Interviewer: The target is a STAS domain-containing protein from Hamadaea, possibly just one domain of it: MLTVEISGDAAVTRVALAGELDLDSKALLAQAVLEAPAKVVELDLAALTYCDSAGIGALVTAQREARDDGRALYLVNVGGMVQTILQVSGVLTELTRRA

The starting design is a 94-residue minibinder: MEFFNENSPEFQFKIFILVVYRLLKRIKEGEPELKEIAREYLRRNRERIIDILKNYFGDEELPEEAYDLLELLGEFASDYREDNLIEILEKFFQ

Predicted structure:
Amino acid sequence: MLTVEISGDAAVTRVALAGELDLDSKALLAQAVLEAPAKVVELDLAALTYCDSAGIGALVTAQREARDDGRALYLVNVGGMVQTILQVSGVLTELTRRA
Amino acid sequence: MEFFNENSPEFQFKIFILVVYRLLKRIKEGEPELKEIAREYLRRNRERIIDILKNYFGDEELPEEAYDLLELLGEFASDYREDNLIEILEKFFQ
Repeated sequence: MLTVEISGDAAVTRVALAGELDLDSKALLAQAVLEAPAKVVELDLAALTYCDSAGIGALVTAQREARDDGRALYLVNVGGMVQTILQVSGVLTELTRRA
Repeated sequence: MEFFNENSPEFQFKIFILVVYRLLKRIKEGEPELKEIAREYLRRNRERIIDILKNYFGDEELPEEAYDLLELLGEFASDYREDNLIEILEKFFQ
């Protein structure tokens, strides 16, 4: 299960993910990013406990589509198992790059 | 120019084997604390591994290497024989 909380201000939208990002839940991430109003979107992964290949794809897609829309999107508070998975997959550096 | 699709069977398969392979290599190289991460990742992906393989190779055309991989993943979960699993995973990077 994934829960998504949207917060922030006019400059930065914070999208907090809690739980598991996978094939079943990735649509919730996509919808939250689509609904985010600011030009900067921070995906907060502090409470994310799992991410598989579908989840990795969703994060990469979210960043690419935000960039195509003139927005910056990056991860914050990456830790634990998710940090290790993203690190070994080779995407962590790019996903944490603040544009 | 080819469309890049992060949901494609090729991306899903390659990322899956890359994650498993690199975790196993780091465990072998002296990071045994990663064993539980690797087991949890494989355990949670167990039902999807077959789907990932079928989407990549086609349902009617699973090669012998795909069945060998499934067997070795099961063996790793029971007795940590990562050397055999690393060897077969390297075939998919060629």

Where do they meet?

Designer: Binder helix 1 and the loop before it lie along target S53 to R64 and reach V88 and S89. Helix 2 covers target M81, T84 and I85, plus loop residues including E20, Y50 and D52. Every structure and outcome here comes from computation, not measurement. Each mutant is compared with the reference, the best design so far.

Interviewer: Take Y to W at position 41 and R to H at position 48. Binder Y41 rests on target Y50, D52 and I85, while R48 forms salt bridges with target D22, D24 and D52. Will the binder engage more strongly?

Designer: No, about as strongly, by prediction, so the reference stays. W41 adds hydrogen bonds to target Y50 and C51, and H48 hydrogen-bonds to D24 and D52. Losing the salt bridges and binder Q12's contacts with target S53 may offset that.

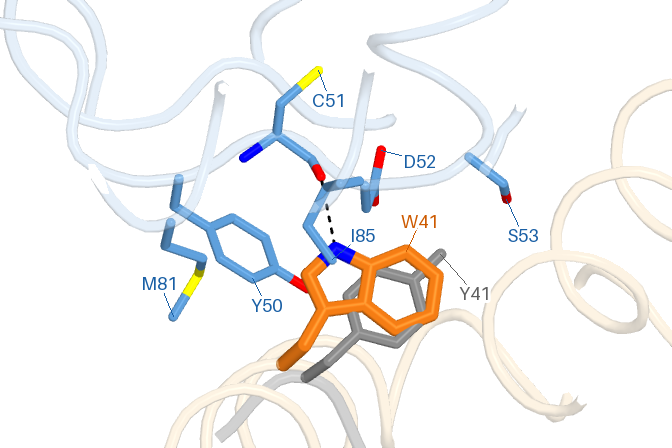
Y to W at position 41 beside target Y50, C51, D52 and I85, with the old side chain gray, the new one orange and the target blue. These views use one predicted model apiece and draw its polar contacts as dashes; only those that persist from model to model count as bonds in the text.

Interviewer: Consider Q to T at position 12 and V to H at position 19. Binder Q12 hydrogen-bonds to target S53 and A54, and V19 sits against target V88 and S89. Enhancing, neutral or detrimental?

Designer: Strongly detrimental in the prediction, with no reliable binding pose. Threonine may be too short for those bonds, and histidine too bulky and polar beside target V88.

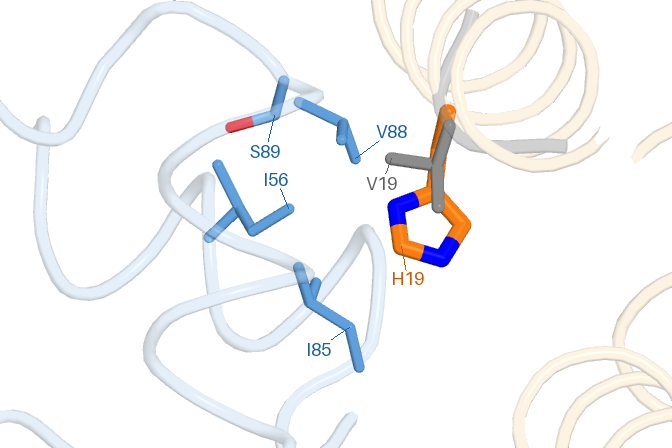
V to H at position 19, overlaid on the reference pose near target V88 and S89.

Interviewer: Now I to T at position 15 and R to W at position 26. Binder I15 contacts target S53, and R26 grazes target Q87 and V88. Does this reduce affinity?

Designer: Yes, predicted affinity falls sharply, and the docking becomes uncertain. Threonine may supply too little nonpolar surface, or tryptophan may crowd the edge.

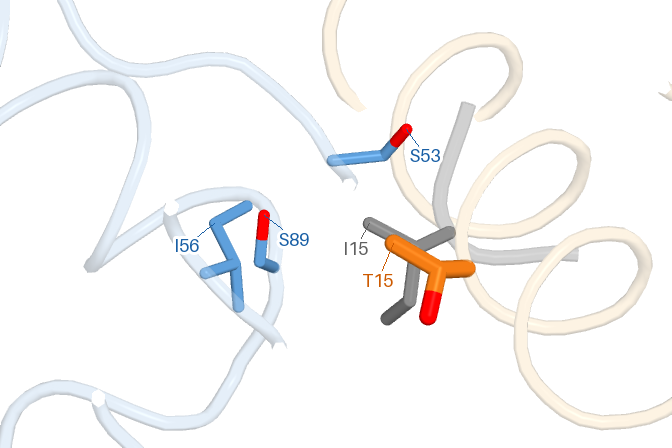
I to T at position 15, near target S53, I56 and S89.

Interviewer: Try L to F at position 23 and I to A at position 37. Binder L23 touches target V88, and I37 covers target M81 and T84. True or false: it no longer binds as well?

Designer: True, it is predicted to bind far less well, with no dependable placement. Enlarging one side chain while shrinking another plausibly spoils the fit on this largely nonpolar patch.

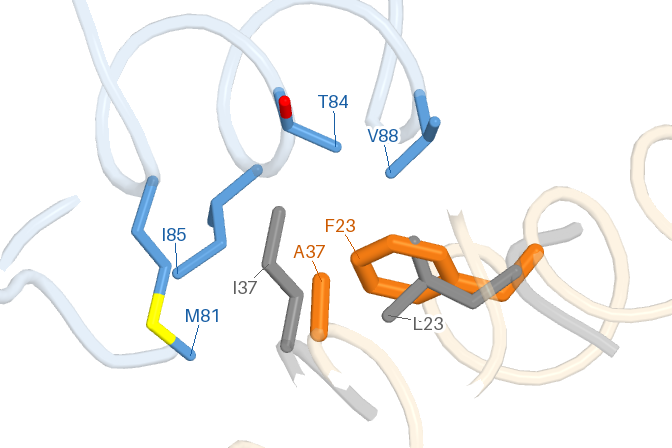
L to F at position 23 and I to A at position 37, near target M81, T84, I85 and V88.

Interviewer: Next are L to M at position 18 and R to E at position 22. Binder L18 meets target S89, and R22 hydrogen-bonds to target V88's backbone. True or false: this mutant would outperform the reference?

Designer: False, it is expected to underperform badly. Both residues keep their packing, but the hydrogen bond goes. Glutamate's negative charge may be unwelcome near a backbone carbonyl, though methionine could contribute.

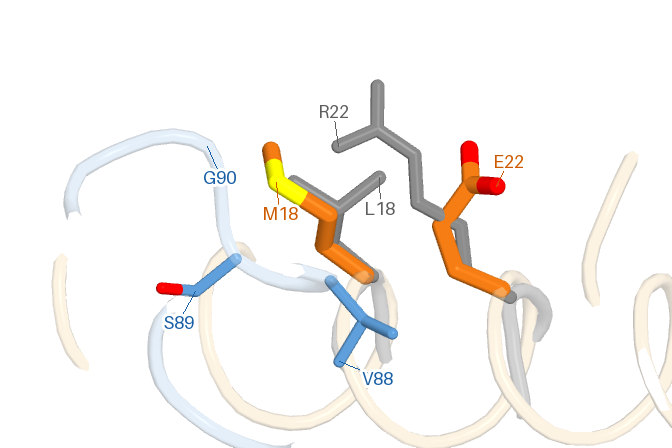
R to E at position 22 and L to M at position 18, beside target V88 and S89.

Interviewer: What about R to Y at position 26 and R to L at position 44? Binder R26 brushes target Q87 and V88, while R44 pairs with target E20 and leans on Y50. Is stronger binding likely?

Designer: No, predicted binding is much weaker, and no clear pose emerges. Leucine cannot pair with an acid, and an aromatic at 26 may fit poorly. Either could be responsible.

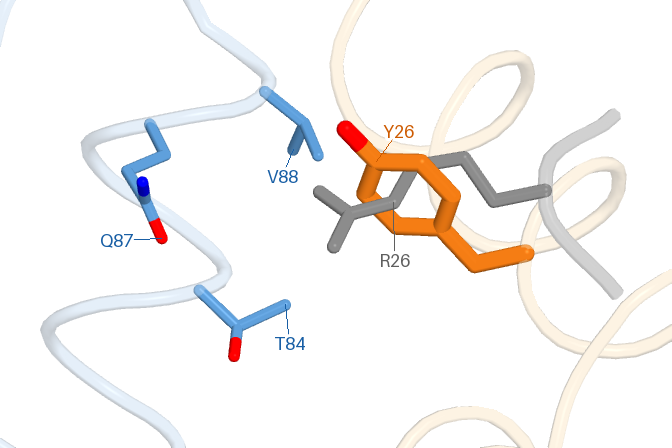
R to Y at position 26, near target T84, Q87 and V88.

Interviewer: Combine F to I at position 4, I to E at position 15 and I to R at position 37. The old residues respectively skim target R64, touch S53, and cover M81 and T84. Will this engage more strongly?

Designer: No, far less strongly in the prediction, which yields no trustworthy complex. Burying charges where two isoleucines sat is probably costly.

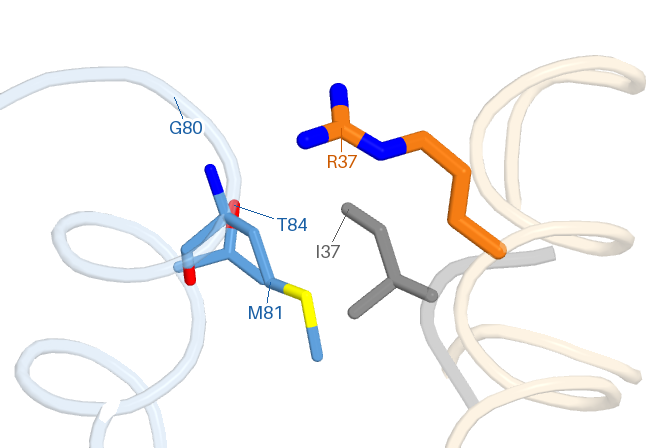
I to R at position 37, overlaid on the reference pose near target M81 and T84.

Interviewer: Take L to F at position 18, R to Q at position 44 and R to I at position 48. Binder L18 contacts target S89, and the arginines pair with target E20, D22, D24 and D52. How would you classify the effect?

Designer: Heavily detrimental to computed affinity, with the pose unresolved. Removing both positive charges probably leaves the target's acidic loops poorly matched.

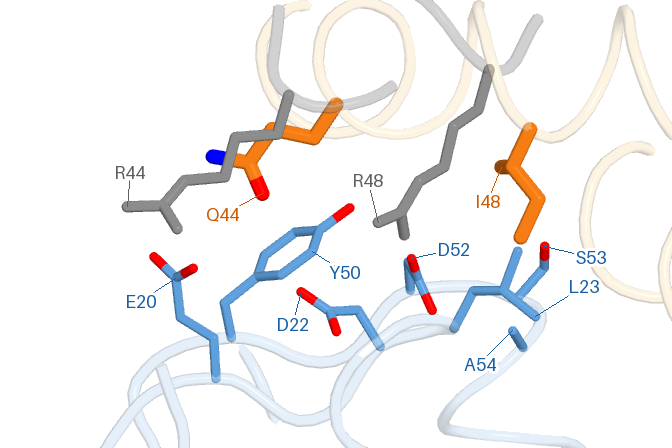
R to I at position 48 and R to Q at position 44, near target E20, D22, Y50 and D52.

Interviewer: Now E to A at position 6 and R to K at position 22. Binder E6 lies on target G57, V60 and T61, hydrogen-bonding to T61 and pairing with R64. Binder R22 bonds to target V88's backbone. Does affinity drop?

Designer: No, predicted affinity seems steady, and the reference stands. A6 still touches target G57 and V60, K22 touches V88, and binder F11 gains target I56. The lost polar bonds appear dispensable.

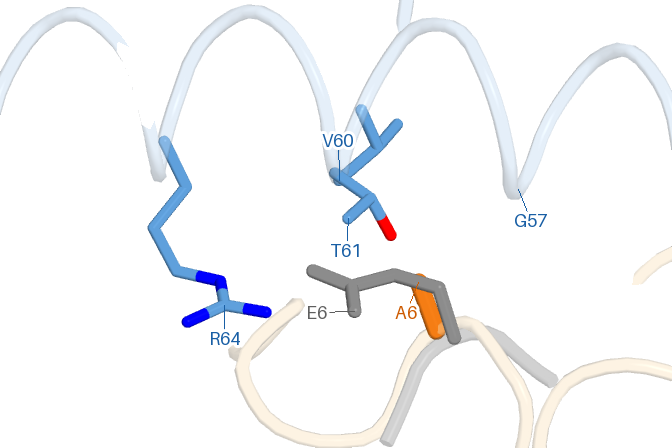
E to A at position 6, beside target G57, V60, T61 and R64.

Interviewer: Consider I to V at position 37, which covers target M81 and T84, with R to Q at position 44, which pairs with target E20. True or false: it binds less well?

Designer: False, it is predicted to bind about as well, so nothing is adopted. V37 hardly reaches the target, Q44 keeps target Y50 without the salt bridge, and binder I15 gains target S89. Q44 alone therefore probably doesn't explain its earlier mutant's decline.

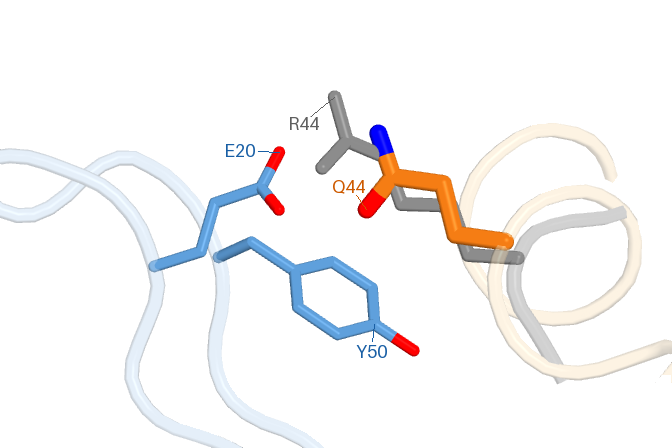
R to Q at position 44, near target E20 and Y50.

Interviewer: Try E to K at position 6, V to W at position 19 and R to I at position 44. The old residues respectively pair with target R64, sit on V88 and S89, and pair with E20. True or false: this outperforms the reference?

Designer: False, it is expected to fall far behind, with no convincing pose. Lysine may repel target R64, tryptophan may overfill valine's space, and isoleucine offers target E20 no polar partner.

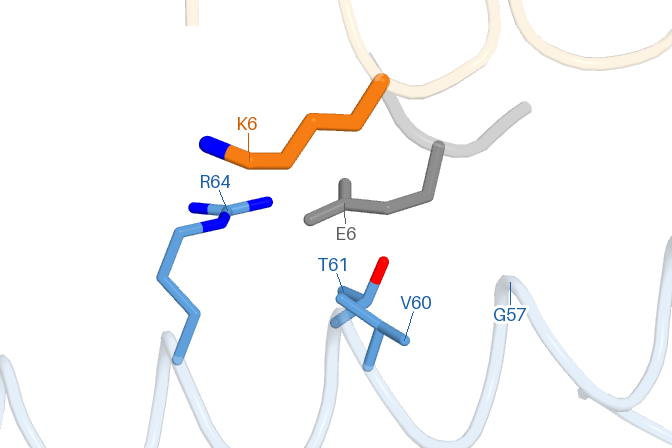
E to K at position 6, overlaid on the reference pose near target V60, T61 and R64.

Interviewer: Next, Q to V at position 12, L to F at position 18 and R to Q at position 22. Binder Q12 hydrogen-bonds to target S53 and A54, L18 touches S89, and R22 bonds to V88. Is this likely to strengthen binding?

Designer: No, the prediction is weaker binding. V12 touches target S53 and A54 but cannot make those bonds, F18 keeps S89, and Q22 scarcely meets V88. Losing glutamine's polar tip at 12 is a plausible cause.

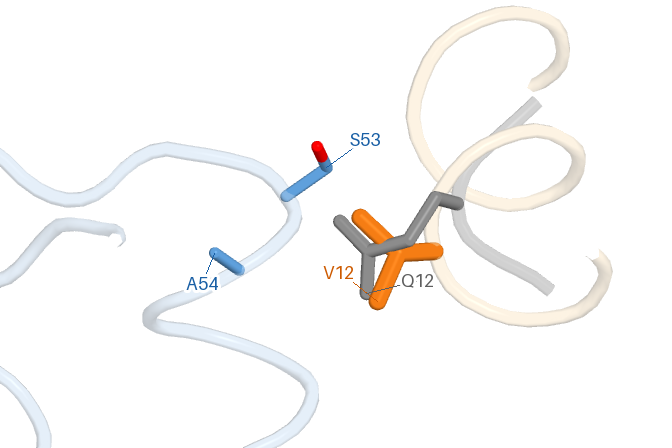
Q to V at position 12, beside target S53 and A54.

Interviewer: Take E to P at position 6 and E to I at position 40. Binder E6 contacts target G57, V60, T61 and R64, and E40 rests on target M81. Will the binder engage more strongly?

Designer: Yes, more strongly by prediction, and this becomes the reference. P6 lies on target G57, V60 and T61, and I40 on M81. Binder F4 gains a backbone hydrogen bond to target R64, and F11 reaches I56. Proline may steady the loop, and isoleucine probably suits methionine better than a charge does, but their effects aren't separated.

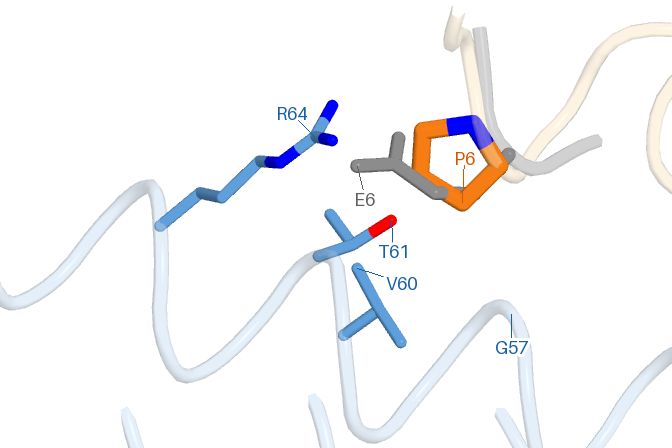
E to P at position 6, beside target G57, V60, T61 and R64.

Interviewer: Now R to N at position 22 and R to D at position 48. Binder R22 bonds to target V88's backbone, and R48 pairs with target D52. Enhancing, neutral or detrimental?

Designer: Detrimental, as modelled. N22 preserves the bond, but D48 puts a negative charge beside target D52, making repulsion the likelier explanation.

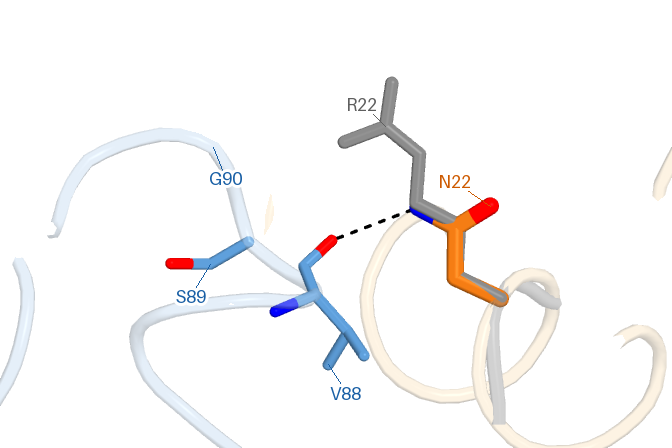
R to N at position 22, beside target V88 and S89.

Interviewer: What of F to V at position 11 and Y to H at position 41? Binder F11 covers target I56 and G57, and Y41 rests on target D52 and I85. Does this reduce affinity?

Designer: Yes, predicted affinity decreases. V11 has no consistent contact, and H41 hydrogen-bonds to target Y50 but loses I85. Both smaller side chains probably leave nonpolar surface uncovered.

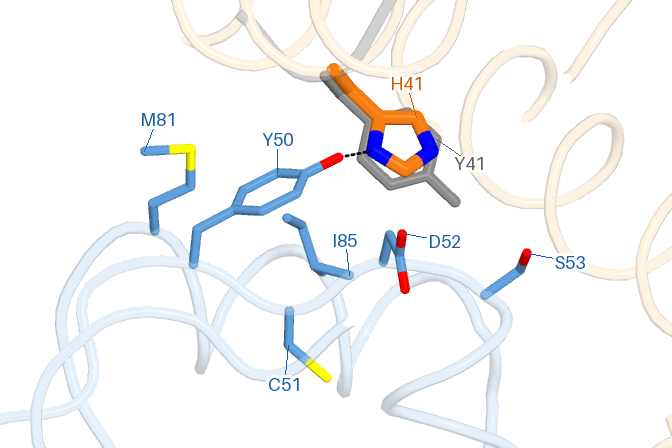
Y to H at position 41, near target Y50, D52 and I85.

Interviewer: Try L to F at position 23, which touches target V88, with I to A at position 52, which grazes target S53. True or false: it no longer matches the reference?

Designer: True, predicted binding is far weaker. F23 spreads over target T84, I85 and V88, while A52 loses contact. Binder P6, F11 and Q12 each lose an interaction, so the ring may shift the binder. Both F23 mutants fare badly, though neither isolates it.

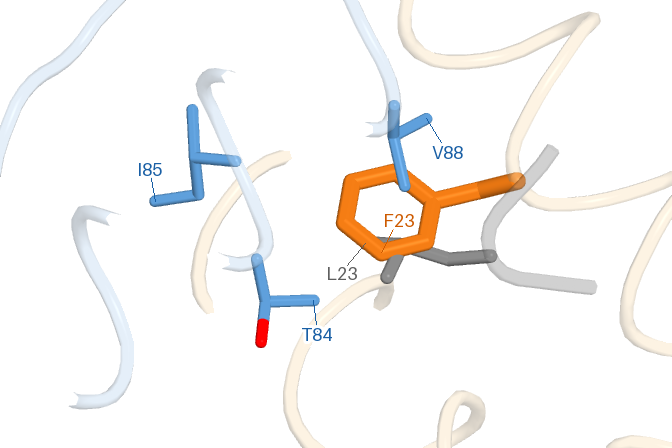
L to F at position 23, beside target T84, I85 and V88.

Interviewer: Combine I to M at position 15, R to N at position 22 and F to L at position 93. Binder I15 touches target S53, I56 and S89, R22 bonds to V88, and F93 has no lasting contact. True or false: this would outperform the reference?

Designer: True, it is predicted to, and it becomes the reference. M15 and N22 keep the same partners, and L93 stays off the interface. Binder R26 gains target V88, while F11 loses I56. Flexible methionine may fit better, but the contacts don't clearly explain the gain.

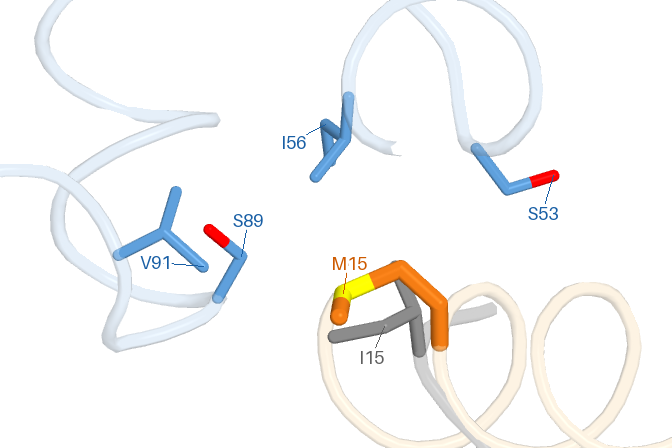
I to M at position 15, among target S53, I56, S89 and V91.

Interviewer: Consider F to K at position 4, R to K at position 26 and L to F at position 62. Binder F4's backbone bonds to target R64, R26 touches V88, and L62 makes no regular contact. Is stronger binding likely?

Designer: No, the predicted effect is neutral, so the reference remains. Both lysines keep those contacts, and F62 adds none. A backbone bond presumably cares little about the side chain.

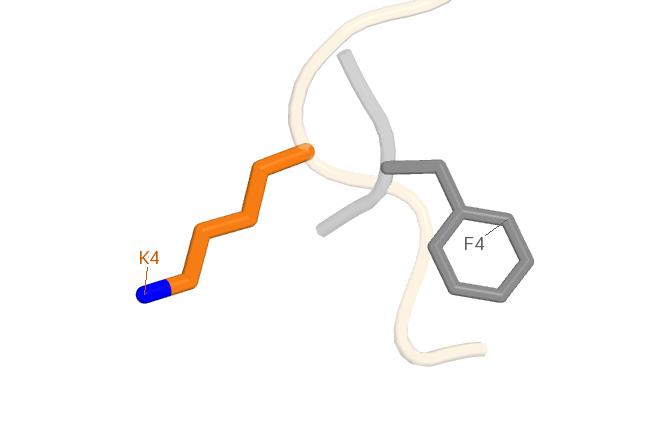
F to K at position 4, with no target residue close enough to be drawn.

Interviewer: Take Y to F at position 41 and F to K at position 57. Binder Y41 touches target Y50, D52, M81 and I85, while F57 has no stable target contact. Will this engage more strongly?

Designer: No, less strongly in the prediction. F41 loses target M81, K57 stays off the target, and binder Q12 loses its hydrogen bonds. The hydroxyl may help seat helix 2, or lysine may disturb the binder's own packing.

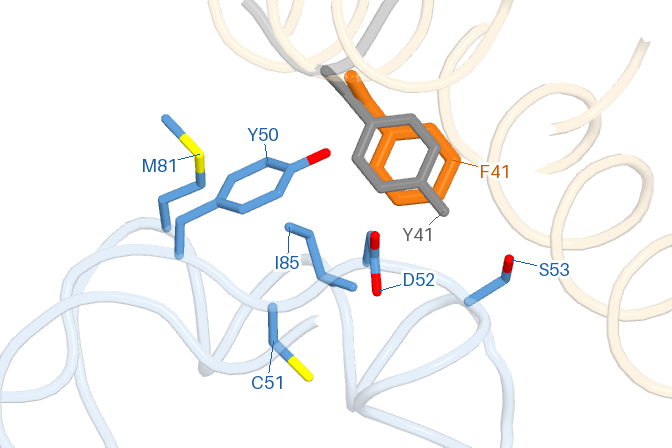
Y to F at position 41, near target Y50, D52, M81 and I85.

Interviewer: Which design is best overall?

Designer: The one carrying P6, M15, N22, I40 and L93. It is predicted to bind far better than the start, with a confidently modelled interface: MEFFNPNSPEFQFKMFILVVYNLLKRIKEGEPELKEIARIYLRRNRERIIDILKNYFGDEELPEEAYDLLELLGEFASDYREDNLIEILEKFLQ

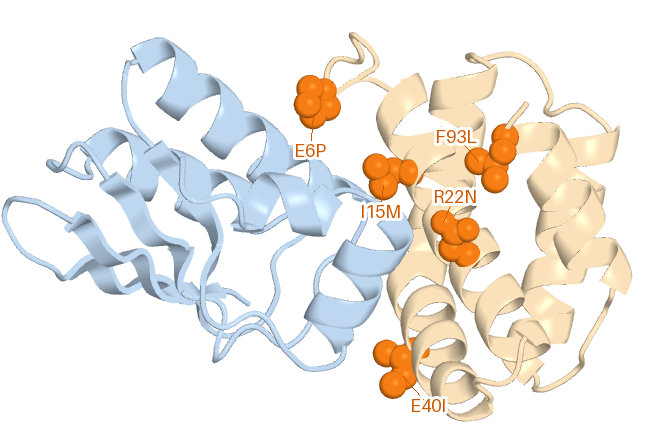
The final complex, with the target pale blue, the binder pale orange and the changed side chains as orange spheres.

Interviewer: What does this target want from a binder?

Designer: Since the edits come in groups, individual preferences are inferences. The predictions favor nonpolar side chains of moderate size: binder M15, V19 and L23 along target I56, V88 and S89, and I37 and I40 over target M81. Binder P6 and F11 suit the surface around target G57.

They also favor binder Q12 bonding to target S53 and A54, N22 bonding to V88's backbone, and tyrosine or tryptophan at 41 between target Y50 and I85. Binder R44 and R48 complement the acidic loops, though mutants with glutamine at 44 or histidine at 48 can hold level.

The predictions argue against rings at binder positions 19, 23 and 26, shorter side chains at 11 and 12, charges at 15 and 37, acids at 22 and 48, and lysine at 6, facing target R64.